Client: The target is a TrmH family tRNA/rRNA methyltransferase from Mucispirillum. Its site mixes greasy side chains, polar loops and a strand's exposed backbone. How can a minibinder cover the grease while satisfying the polar groups?

Target sequence: MIISGRNPVIEAKKSGKAKKIIVRQGASIHFDNINIPFEVLGRRAFEEKYGTETQGVVCVVDDFEYTELKDILKKSSRIEGVVFLDKIQDPHNFGAVIRACHCFGIRYIIVPRHDQAKVSPAVYKASAGSLFYTEICEVVNLGQAIDEFKSKGFAIAAADIYGDINLKSTSSIVKYPLGVIIGSEGRGIRESILERADYKLKISMASDIDSLNASMSCAVILYQLFSR

Starting binder: MTEEEKKAKAIRRIVDALGRQLSPSEFGVSSDEELREFLTAVLNRPGAIKLHPDDDVTAEVKMANGDIVRVHLNLND

This is the structural model for those sequences.
Amino acid sequence: MIISGRNPVIEAKKSGKAKKIIVRQGASIHFDNINIPFEVLGRRAFEEKYGTETQGVVCVVDDFEYTELKDILKKSSRIEGVVFLDKIQDPHNFGAVIRACHCFGIRYIIVPRHDQAKVSPAVYKASAGSLFYTEICEVVNLGQAIDEFKSKGFAIAAADIYGDINLKSTSSIVKYPLGVIIGSEGRGIRESILERADYKLKISMASDIDSLNASMSCAVILYQLFSR
Amino acid sequence: MTEEEKKAKAIRRIVDALGRQLSPSEFGVSSDEELREFLTAVLNRPGAIKLHPDDDVTAEVKMANGDIVRVHLNLND
């Protein structure tokens, strides 16, 4: 797999996942401690092969491997937070959610196998390389996965516009370990999934111009629930 | 442009390109000036630079850790 962009490539190298780095001559990037194949290409050769929307840098990585649910559940006693996505289909939103999760110390993300954006170079780019530090698990039945985390002692929170708990007031209310459900912008969270939540959280806003998109909602919720 | 002139231009282009992207320590030297001297010397060796049709040039330079840096430029870029 070829991934592009300054931050994704830097994170690929830092995580030990980069197999080869290729830079365009004159790109605004500098590397130290190179221990993998490295190549410098002139502008024409680079852009013909990799295009122009790369910030002048790409790298080779292995294809992404999804984590099995049972492997996450085996280490659940060491997990304080997990995120469940209810059908995020846009790769940009998926990458942005991964980035928000990483920023707030969430390593594990559970997604449905169907109607969900797949991991791709676009997701690596949109996550700014946060995906190198993230374990993604695909499940056929998201509700069943949530139930399995509940059986391991996880409380479940969900974003809900009709929620009875203001997000600002949650810091002393919610119990940990905690799973957080994030829904799609159009449909939100399916009712059968929302019924599994112990906390239905609303984000109070000064106006009703628009709802926050999925990634913005995720970042606000995770900041409140997992930051200091 | 003669082949000798193309090689001289290629050396300057490659030295500049590598100096912008990699630290002197990757080549076992301690300053930008030492790096330029090292790369210029290595690239002047026979066969170090390959000239191709349409003013493409390629080179391989060994780093201090034994790994190879590859360069592919066009002299008209």
């Amino acid at each position: 797999m070829i991934i592009s962009g300054r931050n994704p490539v830097i994170e690929a190298k830092k995580s030990g996942k980069a197999k080869k780095i290729i830079v365009r001559q004159g790109a605004s990037i500098h590397f130290d401690n190179i221990n993998i194949p490295f190549e410098v290409l002139g502008r024409r050769a680079f852009e013909e092969k990799y295009g122009t929307e790369t910030q002048g840098v790409v790298c080779v990585v292995d294809d992404f491997e999804y984590t099995e649910l049972k492997d996450i559940l085996k280490k659940s006693s060491r997990i304080e937070g997990v995120v469940f996505l209810d059908k995020i289909q846009d790769p940009h939103n998926f990458g942005a959610v991964i980035r928000a999760c990483h920023c707030f110390g969430i390593r594990y993300i559970i997604v449905p196998r169907h109607d969900q954006a797949k991991v791709s170079p676009a997701v690596y780019k949109a996550s700014a390389g946060s995906l190198f530090y993230t374990e993604i698990c695909e499940v056929v039945n998201l509700g069943q996965a949530i139930d399995e985390f509940k059986s391991k002692g996880f409380a479940i929170a969900a974003a809900d516009i009709y929620g009875d708990i203001n997000l600002k007031s949650t810091s002393s209310i919610v119990k940990y370990p905690l799973g957080v459900i994030i829904g799609s912008e159009g449909r939100g969270i399916r009712e059968s999934i929302l019924e599994r939540a112990d906390y239905k959280l609303k984000i109070s806003m000064a106006s009703d111009i628009d709802s926050l998109n999925a990634s913005m909602s995720c970042a606000v919720i995770l900041y409140q629930l997992f930051s200091r | 442009m003669t082949e000798e002139e193309k090689k001289a231009k290629a050396i300057r282009r490659i030295v500049d390109a590598l100096g912008r992207q990699l630290s002197p320590s990757e080549f076992g030297v301690s300053s930008d000036e030492e790096l330029r001297e090292f790369l210029t010397a290595v690239l002047n060796r026979p066969g170090a630079i390959k000239l191709h049709p349409d003013d493409d040039v390629t080179a391989e330079v060994k780093m201090a850790n034994g790994d190879i840096v590859r360069v592919h430029l066009n002299l008209n870029d």

Consultant: The starting design pairs its third strand with the target's backbone and sets its first helix and a loop against the neighboring surface. Every structure and outcome here is computed by a prediction model, with no binding measured.

Client: One candidate changes the binder's arginine 20 to lysine, leucine 73 to phenylalanine and aspartate 77 to leucine. Originally these make a backbone hydrogen bond to target His30, packing against Gln25 and a salt bridge with Arg44, respectively.

Consultant: It comes out far behind in the prediction, with no reliable placement. Leucine cannot form that salt bridge, but any of the edits could be responsible.

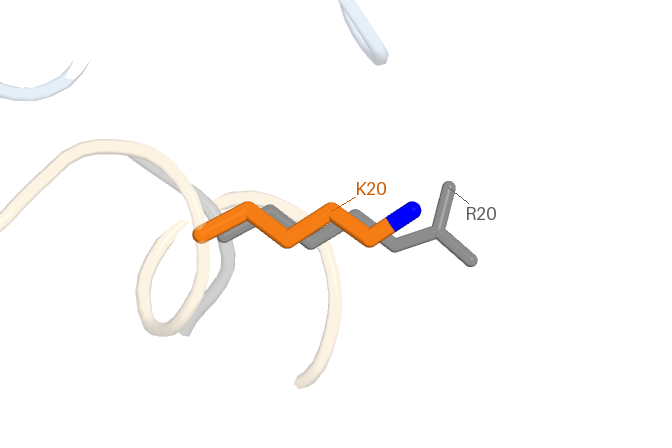
Arginine 20 to lysine, with no target residue near enough to draw; close-ups show old side chains gray, new ones orange and target residues blue. The close-ups each come from a single predicted structure, whose polar contacts are dashed; the text goes by what most predictions agree on, which may be fewer bonds.

Client: What about arginine 13 to lysine, glutamine 21 to glutamate and valine 71 to asparagine? Arg13 hydrogen-bonds to target Gln25, Gln21 touches target Val23 and bonds to the Ala27 and Phe31 backbones, and Val71 contacts target Val40.

Consultant: Predicted affinity decreases sharply, and the pose is uncertain. Putting charged or polar groups against valines may be costly.

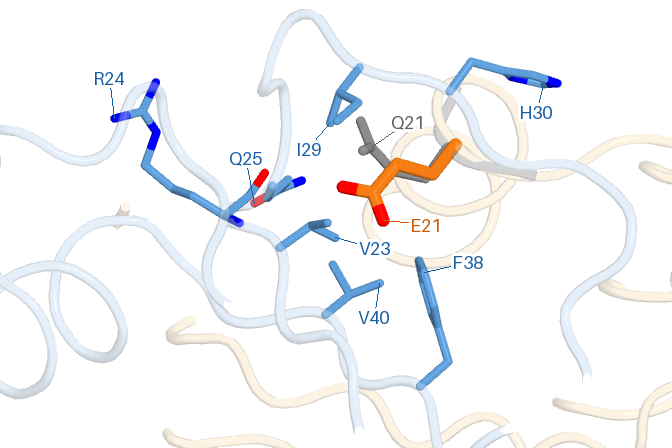
Glutamine 21 to glutamate, near target Val23, Gln25 and Phe38.

Client: And alanine 17 to tyrosine? This helix residue rests against target Gln25.

Consultant: That alone falls far behind in the prediction, without a dependable pose. The ring may be too large for the gap.

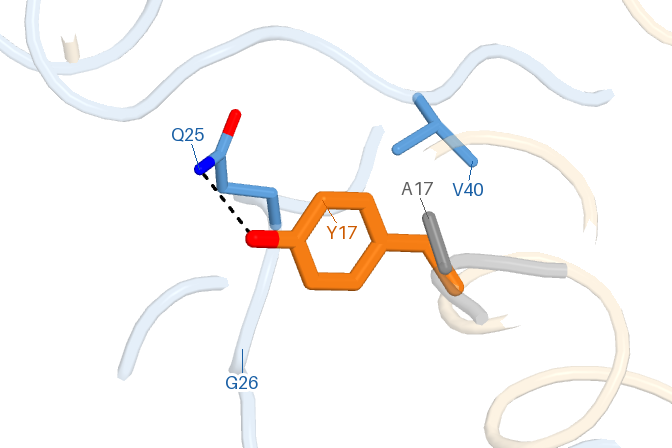
Alanine 17 to tyrosine, beside target Gln25, Gly26 and Val40.

Client: Consider glutamine 21 to glutamate, asparagine 65 to glutamate and leucine 73 to phenylalanine. Gln21 meets target Val23, Ala27 and Phe31, Asn65 bonds to target Ile34's backbone, and Leu73 contacts target Gln25.

Consultant: Again predicted affinity decreases greatly, leaving no trustworthy structure. Both glutamates give up an amide's hydrogen-bond donor, which might contribute.

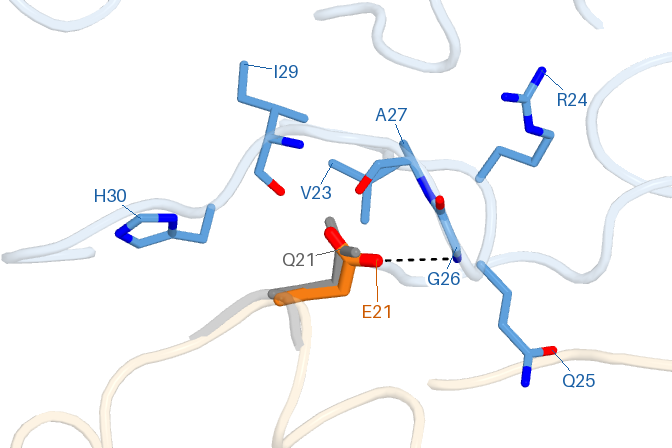
Glutamine 21 to glutamate, near target Val23, Ala27 and Ile29.

Client: Isoleucine 68 to leucine? It sits in the third strand, grazing target Phe38.

Consultant: Predicted affinity is essentially unchanged, so the starting design stays. Leucine is just as peripheral, which probably explains the indifference.

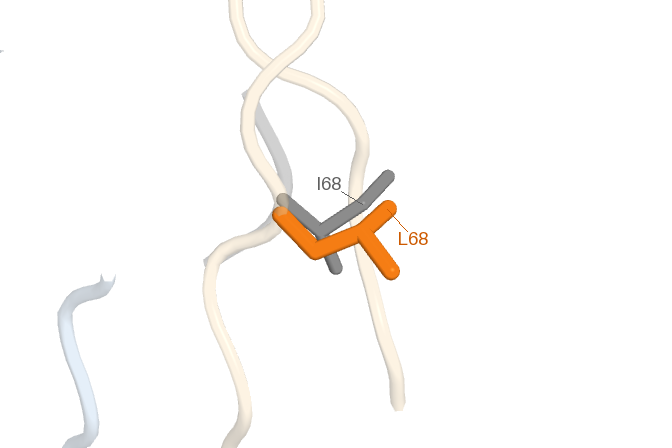
Isoleucine 68 to leucine, with no target residue near enough to draw.

Client: How about leucine 22 to tyrosine? This loop residue nestles against target Phe31 and Phe38.

Consultant: It comes out far behind in the prediction, and no convincing complex forms. The added bulk or the hydroxyl may suit this greasy spot poorly.

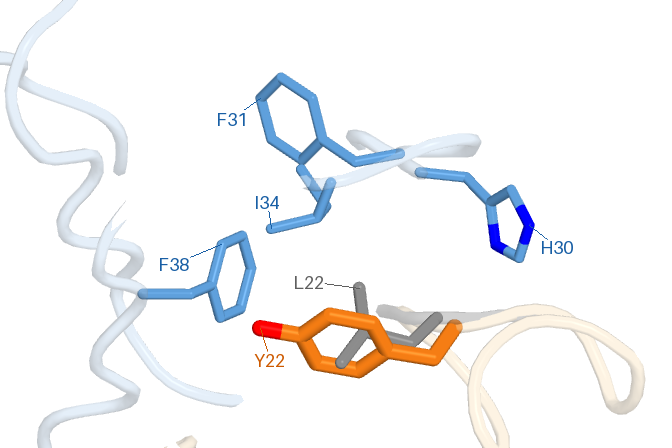
Leucine 22 to tyrosine, near target Phe31, Ile34 and Phe38.

Client: Take arginine 13 to lysine, leucine 22 to phenylalanine and serine 23 to glycine. Arg13 bonds to target Gln25, Leu22 meets the two phenylalanines, and Ser23 bonds to target His30 and Asp32.

Consultant: Predicted affinity decreases. Phe22 settles against target Ile34 and Phe38, but the Arg13 and Ser23 hydrogen bonds vanish, as does binder Arg20's to target His30. Those polar losses plausibly matter.

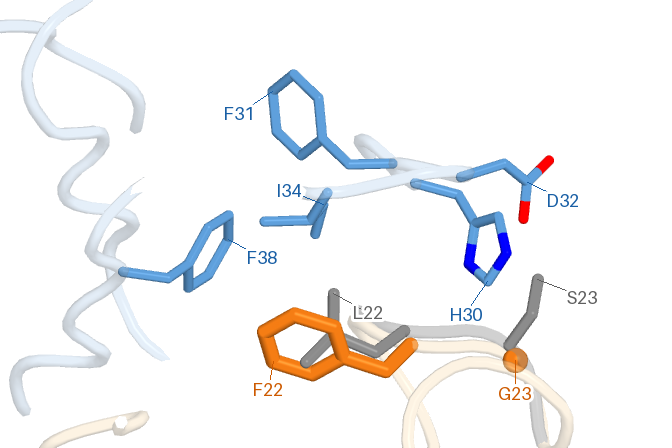
Leucine 22 to phenylalanine and serine 23 to glycine, near target His30, Asp32 and Phe38.

Client: What of alanine 17 to threonine, glutamine 21 to aspartate and leucine 73 to threonine? Ala17 and Leu73 touch target Gln25, while Gln21 reaches target Val23, Ala27 and Phe31.

Consultant: This candidate comes out behind in the prediction. Both threonines contact target Gln25, Thr17 with a hydrogen bond. Asp21 touches target Phe38 but loses Val23 and Ala27, and binder Asn65 releases target Ile34. A short acid may fit poorly among these nonpolar groups.

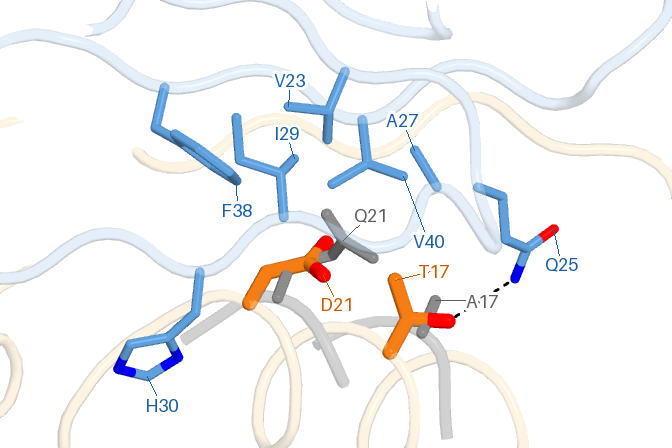
Glutamine 21 to aspartate and alanine 17 to threonine, near target Val23, Gln25 and Phe38.

Client: Suppose we have glutamine 21 to arginine, histidine 72 to phenylalanine and asparagine 74 to histidine. Gln21 has those same contacts, His72 pairs backbones with target Val40 and Gly42 and touches Leu41, and Asn74 brushes target Arg44.

Consultant: There is a large decrease in predicted affinity. Without a reliable pose, the cause stays unclear.

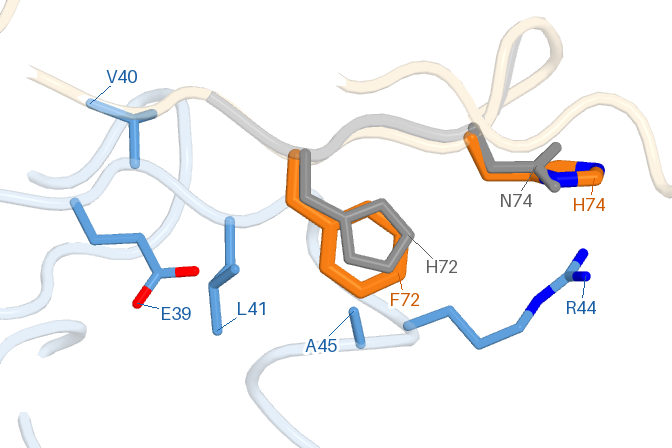
Histidine 72 to phenylalanine and asparagine 74 to histidine, near target Leu41 and Arg44.

Client: And leucine 22 to glutamate, where the leucine contacts target Phe31 and Phe38?

Consultant: The prediction puts it far behind, with no settled placement. Burying a carboxylate against aromatic rings probably strips away water without compensation.

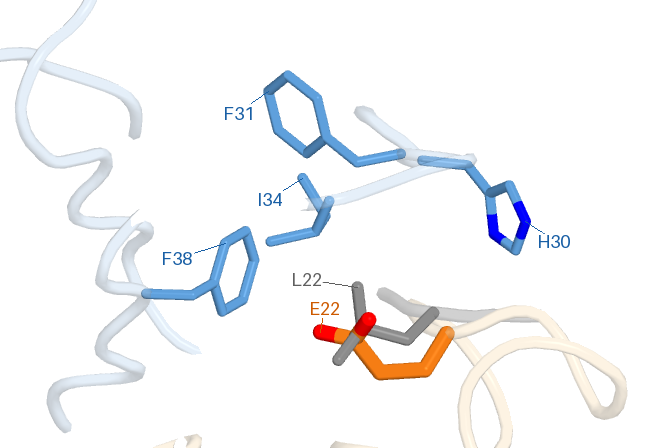
Leucine 22 to glutamate, near target Phe31, Ile34 and Phe38.

Client: Aspartate 67 to glutamate? This third-strand residue only skims target Ile34, Asn35 and Ile36.

Consultant: Predicted affinity increases, making this the best design so far, and Glu67 carries forward. It lies against target Asn35 and Ile36, presumably because the extra methylene adds reach with the same charge.

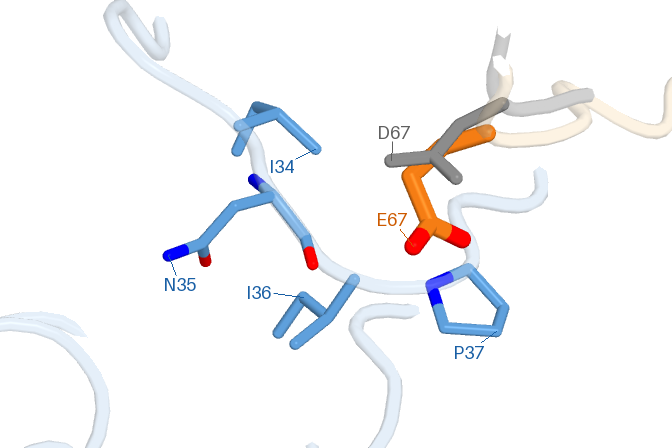
Aspartate 67 to glutamate, beside target Asn35 and Ile36.

Client: What about methionine 63 to arginine? From the second strand, the methionine leans on target Ile34.

Consultant: It comes out behind the best design so far in the prediction. Arg63 bonds to the target's Ile34 and Ile36 backbones, while binder Glu26 stops packing against target Asn33. The new bonds apparently cannot repay the lost nonpolar contact.

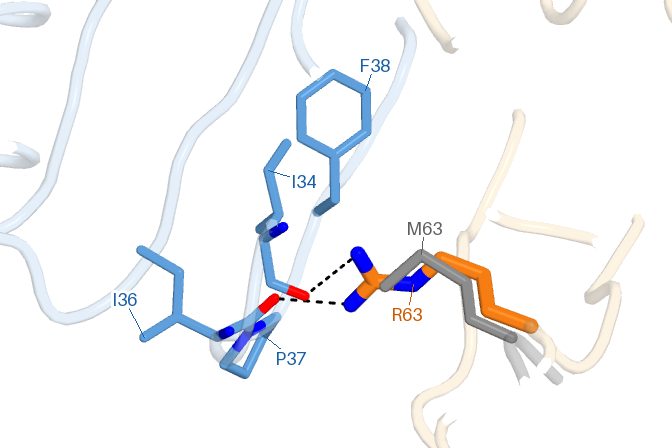
Methionine 63 to arginine, near target Ile34 and Ile36.

Client: Consider arginine 20 to tyrosine, leucine 22 to glutamate and glutamate 26 to alanine. Arg20 bonds to target His30 and Leu22 meets the phenylalanines. Glu26 lies against target Asp32, despite their like charges, and bonds to the Asn33 and Ile34 backbones.

Consultant: Predicted affinity decreases steeply. Tyr20 touches target Gly26, Glu22 retains only target Phe38, and Ala26 has no lasting contact. Binder Gln21 and Ser23 lose hydrogen bonds too. Glu22 is suspect, given its result alone.

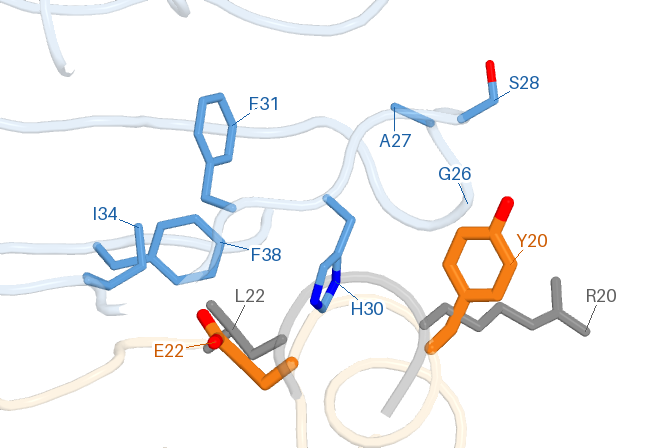
Leucine 22 to glutamate and arginine 20 to tyrosine, near target Gly26, His30 and Phe38.

Client: How about arginine 13 to valine, alanine 17 to leucine and glutamate 67 to lysine? Arg13 and Ala17 meet target Gln25, and Glu67 contacts target Asn35 and Ile36.

Consultant: This one comes out behind in the prediction. Leu17 gains target Val40, but Val13 cannot bond to target Gln25, and Lys67 loses target Ile36. Binder Gln21 and Leu73 also shed packing, so the losses seem to outweigh the gain.

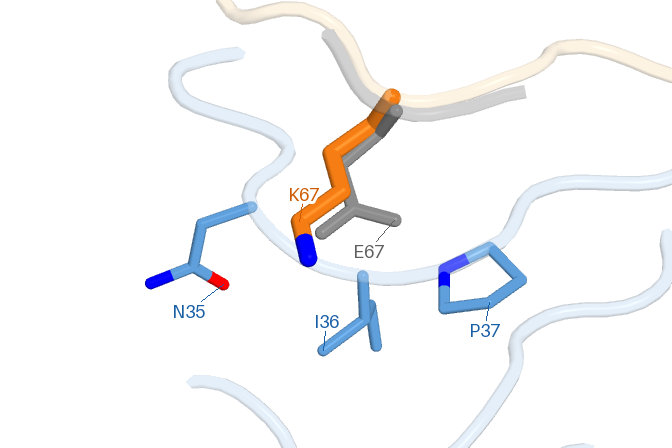
Glutamate 67 to lysine, near target Asn35 and Ile36.

Client: Take arginine 13 to histidine, leucine 22 to phenylalanine and glutamate 67 to serine. The originals contact the target at Gln25, the phenylalanines, and Asn35 and Ile36, respectively.

Consultant: Predicted affinity holds about level, and the edits are not kept. His13 and Ser67 hardly reach the target, while Phe22 contacts target Ile34 and Phe38. Binder Gln21 trades its backbone bonds for one to target Ile29. The contacts don't explain the tie, though phenylalanine looks tolerable here.

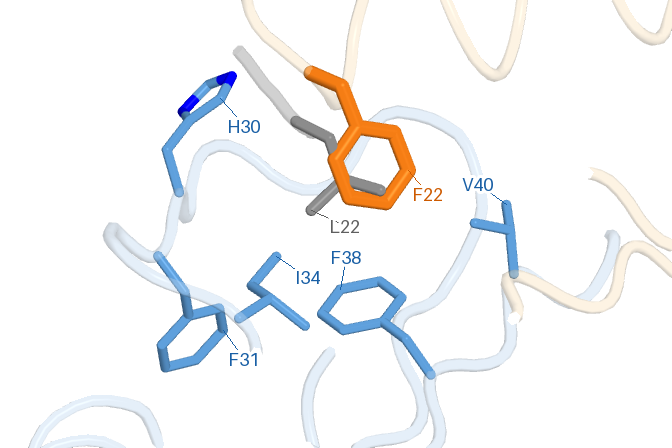
Leucine 22 to phenylalanine, near target Phe31, Ile34 and Phe38.

Client: What of glutamine 21 to arginine, leucine 22 to isoleucine and arginine 70 to tyrosine? Gln21 now touches target Phe38 as well as Val23, and Leu22 meets the phenylalanines. Arg70 pairs backbones with target Phe38 and Val40 and contacts Glu39.

Consultant: It lands far behind in the prediction. Tyr70 keeps the pairing and adds target Leu41, and Ile22 swaps target Phe31 for Ile34. Arg21 leaves target Val23 and Phe38 for Gly26, perhaps because its charge disfavors burial.

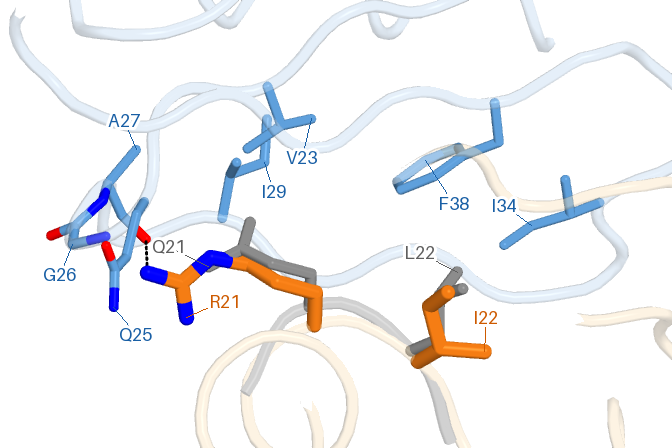
Glutamine 21 to arginine and leucine 22 to isoleucine, near target Val23, Gly26 and Phe38.

Client: And glutamine 21 to lysine? The glutamine contacts target Val23 and Phe38 and bonds to the Ala27 and Phe31 backbones.

Consultant: Predicted affinity decreases. Lys21 keeps those contacts and adds target Ile29 and His30, though binder Arg20 loses its His30 bond. Burying a charge probably costs more than the extra packing returns.

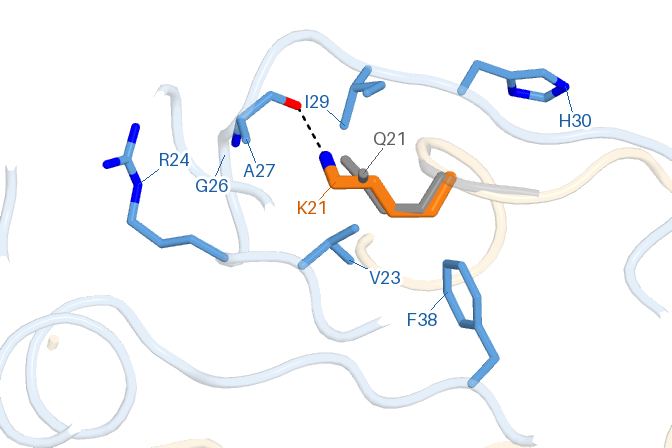
Glutamine 21 to lysine, near target Val23, Ile29 and Phe38.

Client: Consider arginine 20 to histidine, glutamine 21 to phenylalanine and arginine 70 to aspartate. Arg20 bonds to target His30, Gln21 sits by target Val23 and Phe38, and Arg70 pairs with the target's strand beside Glu39.

Consultant: This candidate comes out ahead in the prediction, and all three edits stay. Phe21 packs among target Val23, Gln25, Ala27, Ile29, Phe38 and Val40. His20 keeps the His30 bond and adds one to target Ala27's backbone, while Asp70 preserves the pairing. A ring filling a hydrophobic pocket is an attractive explanation, but no edit is isolated.

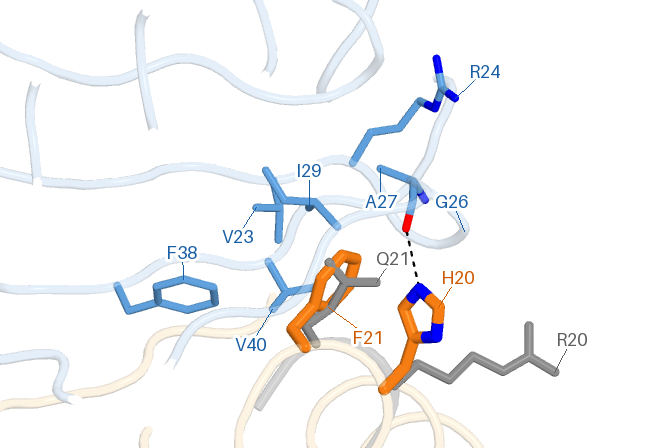
Glutamine 21 to phenylalanine and arginine 20 to histidine, near target Val23, Ala27, Ile29 and Phe38.

Client: Which design is best overall?

Consultant: That one, carrying His20, Phe21, Glu67 and Asp70. It comes out far ahead of the start in the prediction, with a confidently modelled interface.

Final binder: MTEEEKKAKAIRRIVDALGHFLSPSEFGVSSDEELREFLTAVLNRPGAIKLHPDDDVTAEVKMANGEIVDVHLNLND

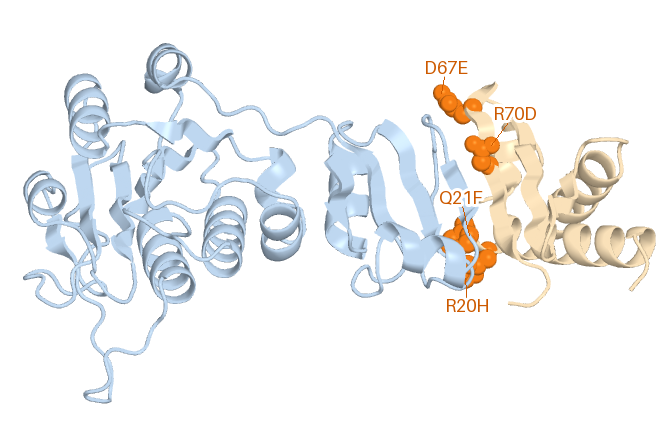
The final complex, target pale blue and binder pale orange, with side chains that differ from the start as orange spheres.

Client: So what does this target want?

Consultant: The predictions favor nonpolar packing around target Phe38, bordered by hydrogen bonds. On the binder, that means phenylalanine at 21, leucine or possibly phenylalanine at 22, methionine at 63 against target Ile34, and glutamate at 67 reaching target Asn35 and Ile36. Binder residues 68 to 72 supply backbone pairing with target Phe38, Val40 and Gly42. Binder His20, Ser23, Glu26 and Asn65 bond to the target's loop, although none is tested alone.

The predictions argue against glutamate or tyrosine at 22, tyrosine at 17, arginine at 63 and charge at 21, where every charged variant falls behind, though only lysine is isolated. Extra contacts appear to help only when their chemistry matches the surface they cover.